# Nanobody variants against an HxlR-type helix-turn-helix protein

The target is an HxlR-type helix-turn-helix protein from Alphaproteobacteria.

Target sequence: MYPDSESAVLDTPSPRHPTECPVEDWLSFLGHRWNALILWHLSTGAKRFSEIMALLPGITPKVMTDRLELLVERDLVSRSSQNTFPRVTAYQLTESGIAIVSILDQIERWAKRDK

Starting nanobody, numbered sequentially along the chain: QVQLVESGGALVQPGGSLRLSCAASGFTFDIRGMRWYRQAPGKEREWVAAIILLIDPTTYEDSVKGRFTISRDDARNTVYLQMNSLKPEDTAVYYCAARLKSERPEPVNSIGNLHWGQGTQVTVSS

Backbone model:
């Protein structure tokens, strides 16, 4: 019986098992440049690659492609294709993407509380 | 085995209000998010609103934004759709749907691989 997960409220955090640190992994991922901004821009609706590029001055198409692939791989963003010619790919937040953006909004509000 | 039961559909006048309920039972602790869809006669089922159960962010289809509010009561395992300022174009069968934590996250407007209720009829007519 391992009570680490049973701690509800602590003055200091309990030591965590190394394989139980998804928070460290997620913070490292979200801390890479562009990831949070892409997610925030998708929070207003599905957007095509070129629309996202226009909202992020300074990002290159290669970097954008790499970031979108990672966001899809993490199930934060979903890719859909239109049945038109030419075929148009749109990007949209998944349920998990919406949840992450909500967490990021809370961090932003918290960060501004001293101003 | 999540089961969803909608209720509250009725005939109302334009400008009126209704509150729909979706009661969940079974493995309710496995639900990632709850959603409302609607299907008007002769049209495809379309997403209306969603609530993600981790920290309760809500999102709405543009045509209902400001008029409809999704909310939940954890104690009753129930999700509500408060519909105000109803219009004839809101006439539809309203469905609640759930996606489980064990299932891959998808956009809120996806239709596939959802756990559906049976639907409740809302009619807005003079």

All structures and binding effects here are computed predictions, untested by experiment.

1. Would dropping the nanobody variant with R32H, E106D and P107T mean missing a better binder? No, predicted binding declines. In the starting baseline, binder Arg32 rests against target Glu95, binder Glu106 shares a backbone hydrogen bond with that glutamate, and binder Pro107 lies on target Ser78 and Gln92. The variant cannot be placed reliably, and no single mutation can be blamed.

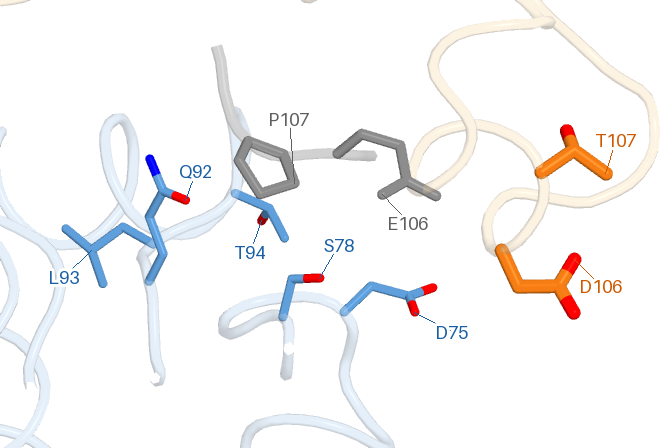
P107T and E106D overlaid on the baseline pose, with old side chains gray, new ones orange and target residues, including Ser78 and Gln92, blue. Dashes in these pictures mark polar contacts in a single prediction; only those that persist from model to model count as bonds in the text.

2. Is binding lost with P105H? Yes, modeled binding declines. Binder Pro105, in CDR3, sits against target Asp75 and Ser96. Histidine yields no dependable pose, perhaps because this spot suits proline's compact, rigid ring.

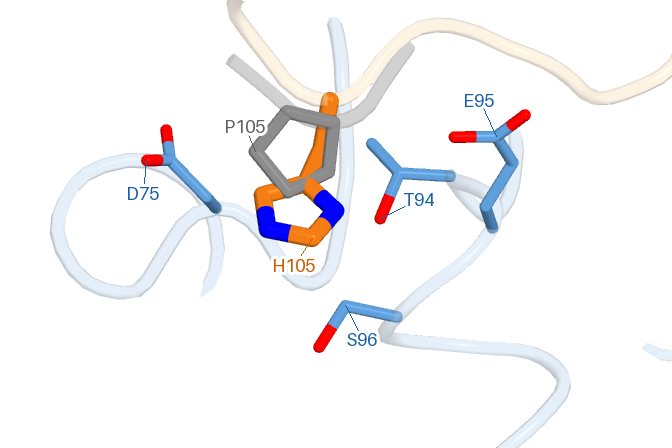
P105H beside target Asp75 and Ser96.

3. True or false: N109K would cost the nanobody some binding. True, a loss is predicted. Binder Asn109 hydrogen-bonds to Gln92 on a target strand. Lysine may be too long to replace that neutral amide, though its contacts are uncertain.

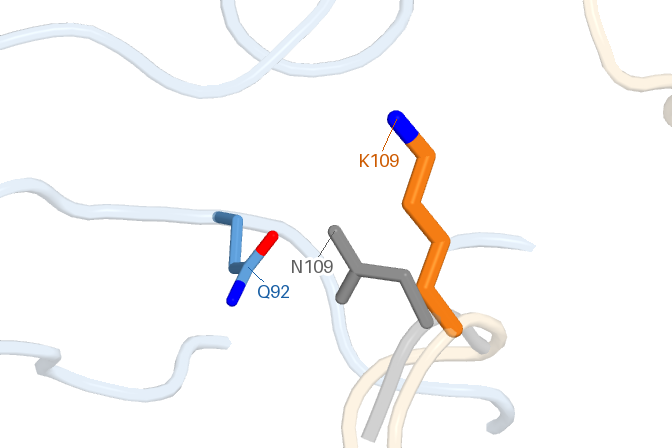
N109K beside target Gln92.

4. Gain, loss or no change from E106H? A predicted loss. Binder Glu106 holds target Glu95 backbone to backbone, a bond histidine could also make in principle. The variant has no convincing pose, so contacts leave the decline unexplained.

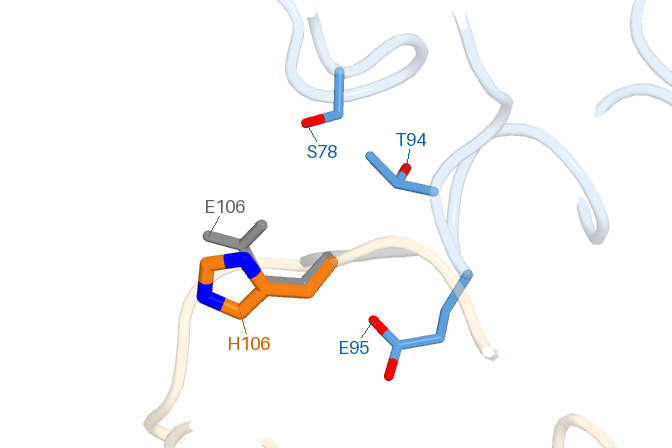
E106H near target Ser78, Thr94 and Glu95.

5. Do P105D, E106D and N109D make the nanobody a weaker binder? Yes, it is expected to be weaker. The original residues meet target Asp75, Ser96, Glu95 and Gln92; where the aspartates sit is unclear. Extra negative charge near two acidic target residues may be unfavorable.

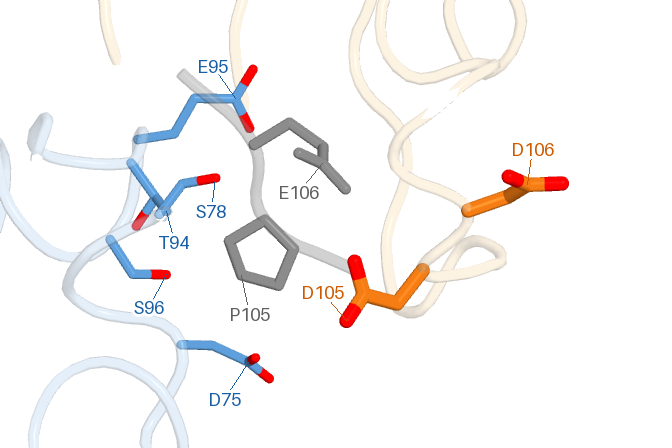
P105D and E106D overlaid on the baseline pose near target Asp75, Glu95 and Ser96.

6. Would leaving out the variant with I55V, R99V and P105N mean missing a better binder? No, computed binding falls, and no reliable pose emerges. In the baseline, binder Ile55 touches target Ile103, and binder Arg99 forms a salt bridge with target Glu95. Losing that positive charge or the proline ring could matter, but the effects are not separated.

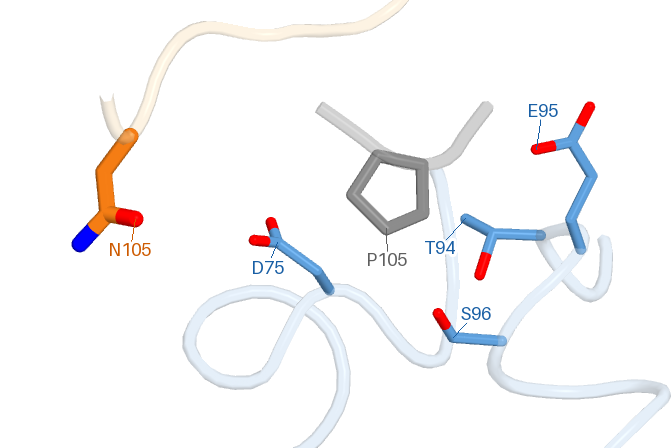
P105N overlaid on the baseline pose near target Asp75 and Ser96.

7. Is binding lost with E106I? No, a gain is predicted, and this variant becomes the baseline. Binder Ile106 keeps the backbone pairing with target Glu95 and adds another backbone hydrogen bond to it, although binder Arg99 loses its salt bridge there. Removing a negative charge may help, but histidine also did that, so isoleucine's shape probably contributes.

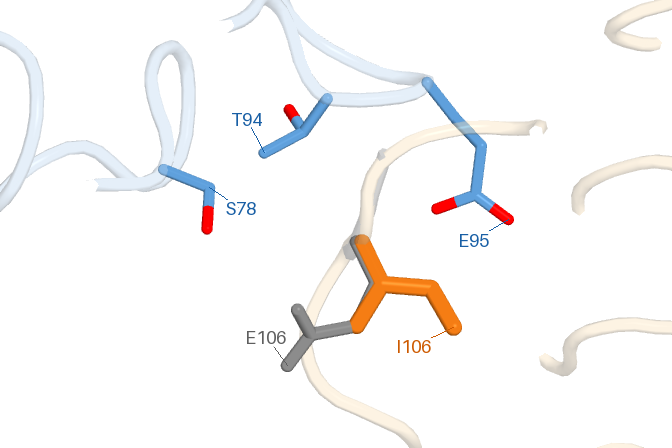
E106I near target Ser78, Thr94 and Glu95.

8. True or false: I55V, I106V and N109E together would cost some binding. True, and the predicted loss is large. Baseline Ile55 contacts target Ala99 and Ile103, while binder Ile106 and Asn109 bond to target Glu95 and Gln92, respectively. Both isoleucines shrink and an amide becomes an acid, but without a trustworthy pose the cause stays open.

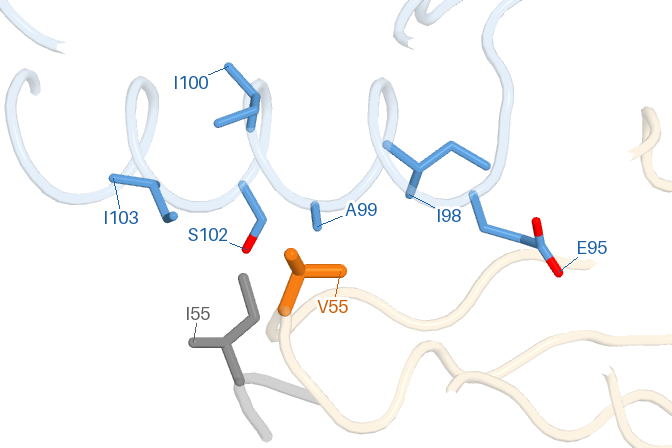
I55V overlaid on the baseline pose near target Ala99, Ser102 and Ile103.

9. Gain, loss or no change from R99L? A large predicted loss. Even without its salt bridge, binder Arg99 lies against target Glu95. The leucine variant finds no clear placement, suggesting that a long, positive side chain suits this acidic neighbor better than a hydrophobic one.

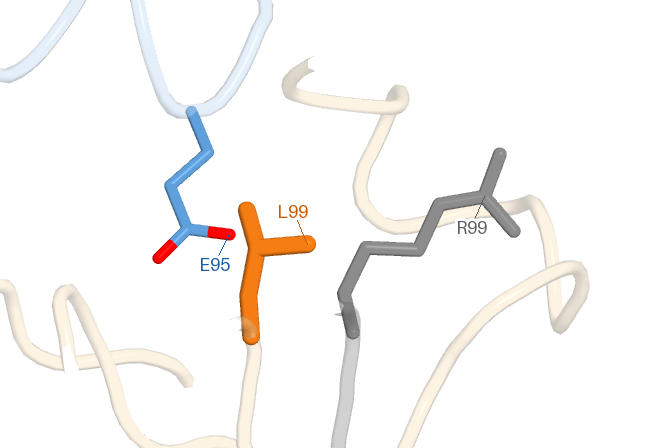
R99L beside target Glu95.

10. Does V108W make the nanobody a weaker binder? Yes, far weaker in the prediction. Binder Val108 makes a hydrophobic contact with Ile98 on a target helix. Tryptophan is plausibly too bulky for that space, though its position is unresolved.

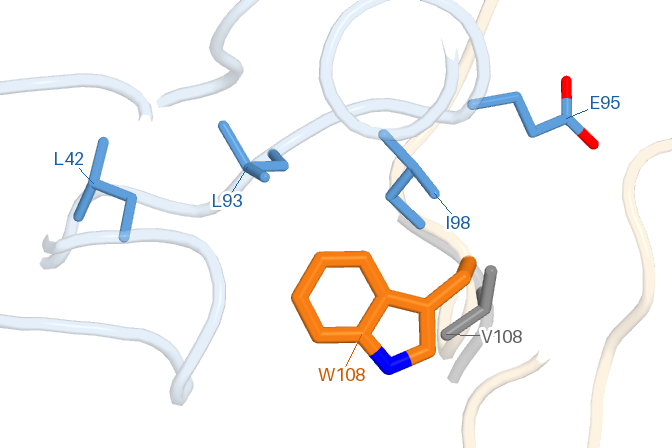
V108W near target Leu42, Leu93 and Ile98.

11. Would dropping G33S mean missing a better binder? Yes, predicted binding improves, and the mutation joins E106I in the baseline. Binder Gly33, in CDR1, has no consistent target contact, whereas serine hydrogen-bonds to target Glu95. Its hydroxyl appears to give the glutamate another partner while adding little bulk.

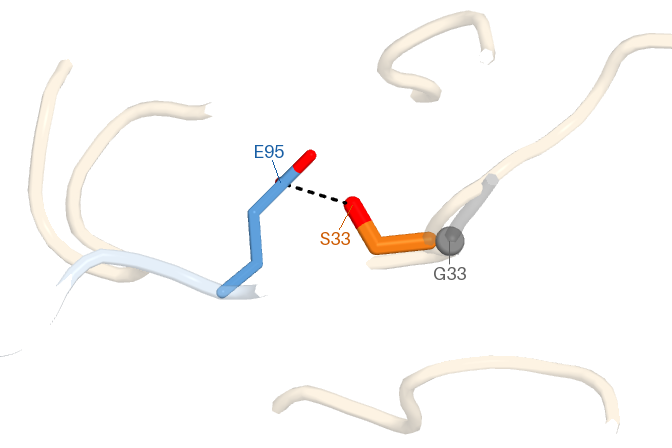
G33S beside target Glu95.

12. Is binding lost with S33R? Yes, modeled binding drops sharply. The serine that bonded to target Glu95 is gone, and no dependable pose remains. Arginine's charge should complement glutamate, so its size is the likelier problem.

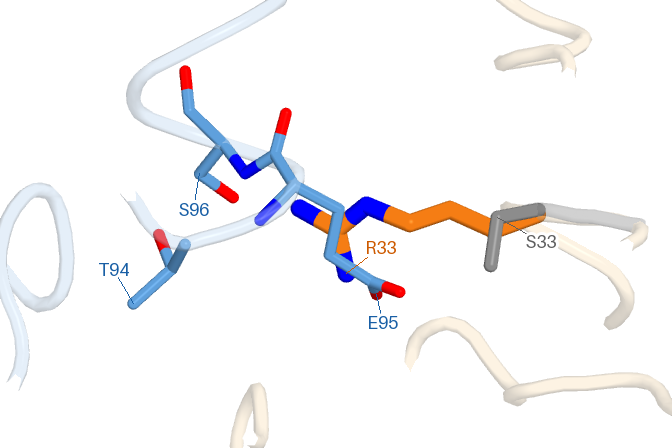
S33R overlaid on the baseline pose near target Thr94, Glu95 and Ser96.

13. True or false: R104H, P105A and N109P would cost some binding. True, a steep loss is expected. Baseline Arg104 forms a salt bridge with target Asp75, which binder Pro105 also touches, and binder Asn109 bonds to target Gln92. Histidine is mostly uncharged and proline cannot donate a hydrogen bond, so both polar links may suffer, but the new contacts are unknown.

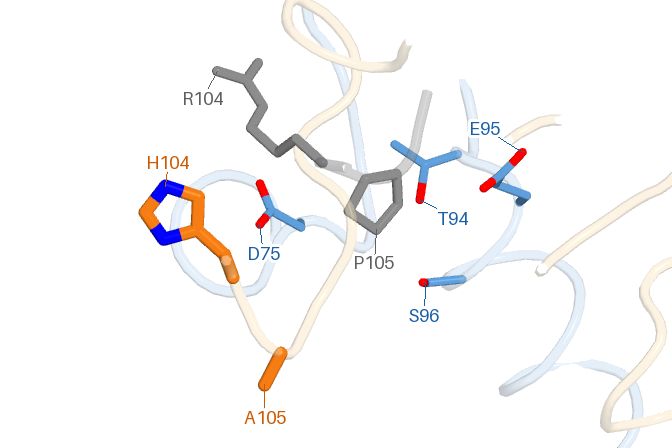
P105A and R104H overlaid on the baseline pose near target Asp75 and Ser96.

14. Gain, loss or no change from P57V? Essentially no predicted change, so the baseline stays. Binder Pro57, in CDR2, rests on target Ile98 and Ser102, while valine only grazes them. Close packing here seems dispensable.

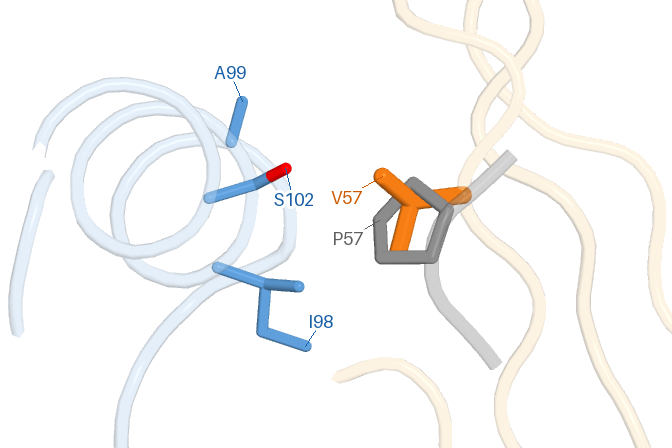
P57V near target Ile98, Ala99 and Ser102.

15. Do I55V, P57V and S110D make the nanobody a weaker binder? No, it is predicted to be stronger, and all three enter the baseline. Binder Val55 keeps isoleucine's contacts with target Ala99 and Ile103 and adds target Ser102, while binder Val57 retains only target Ile98. Neither serine nor aspartate at binder position 110 steadily contacts the target. A better fit along the helix is plausible, but P57V alone is neutral and the other mutations are never isolated.

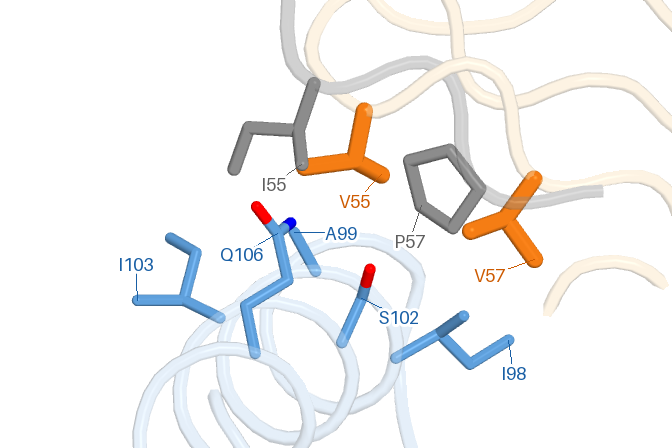
I55V and P57V near target Ile98, Ala99, Ser102 and Ile103.

16. Would leaving out I106Y mean missing a better binder? No, computed binding declines. Tyrosine preserves isoleucine's backbone hydrogen bonds to target Glu95, but binder Arg32 loses the salt bridge it makes with that glutamate in the current baseline. The larger ring may disturb the surrounding arrangement.

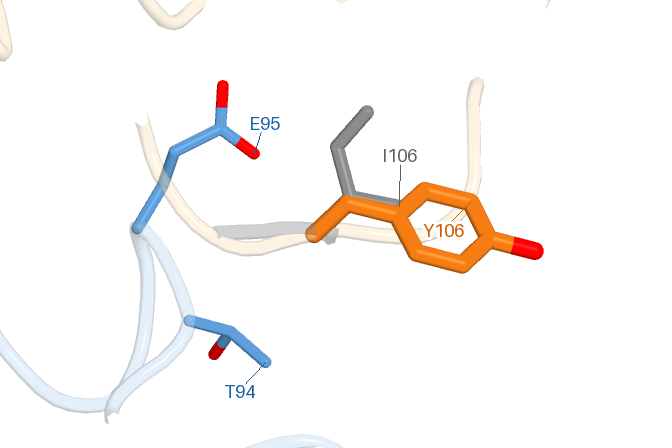
I106Y near target Thr94 and Glu95.

17. Is binding lost with V55T, R99D and P107S? Yes, predicted binding falls heavily, with no reliable pose. Baseline Val55 lies on the target helix, binder Arg99 on target Glu95, and binder Pro107 on target Ser78, Gln92 and Thr94. Placing an acid beside that glutamate is a reasonable suspect, though making the two packing residues polar could also contribute.

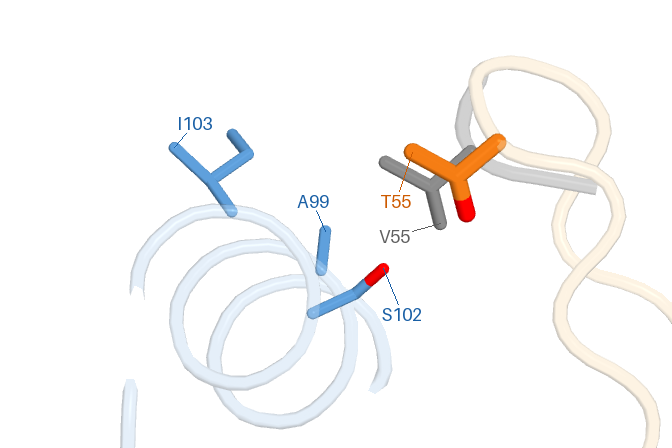
V55T overlaid on the baseline pose near target Ala99, Ser102 and Ile103.

The best design overall is variant 15, carrying G33S, I55V, P57V, E106I and S110D. Its predicted binding is far better than that of the starting nanobody, and confidence in its modeled interface is moderate.

Final sequence: QVQLVESGGALVQPGGSLRLSCAASGFTFDIRSMRWYRQAPGKEREWVAAIILLVDVTTYEDSVKGRFTISRDDARNTVYLQMNSLKPEDTAVYYCAARLKSERPIPVNDIGNLHWGQGTQVTVSS

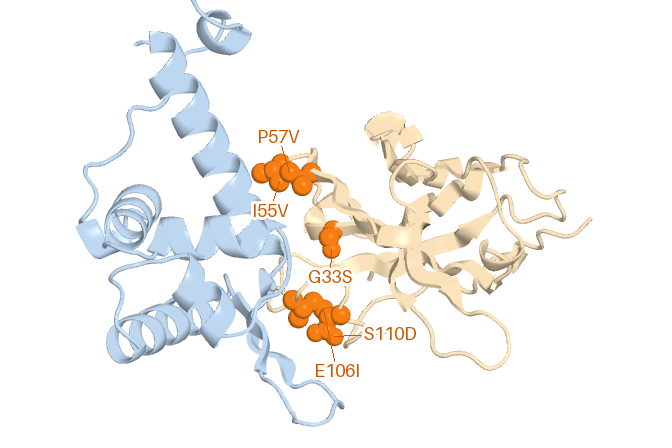
The final complex, with the target pale blue, the binder pale orange and side chains that differ from the start shown as orange spheres.

The predictions favor a binder that surrounds target Glu95 with positive charge and hydrogen bonds: arginines at 32, 35 and 99, a small serine at 33, and isoleucine at 106 bonding through its backbone. Along the target helix from Ile98 to Ile103, they favor modest hydrophobic side chains, supplied by binder Ile52, Val55, Val57 and Val108. The binder's CDR3 completes the modeled interface, with Arg104 pairing with target Asp75, Asn109 bonding to target Gln92, and prolines packing at 105 and 107.

Single mutations argue against bulky residues at binder positions 33 and 108, histidine or tyrosine at 106, histidine at 105, leucine at 99 and lysine at 109. Adding acids near target Asp75 and Glu95 also looks unfavorable in the predictions, though that evidence comes only from combined mutations.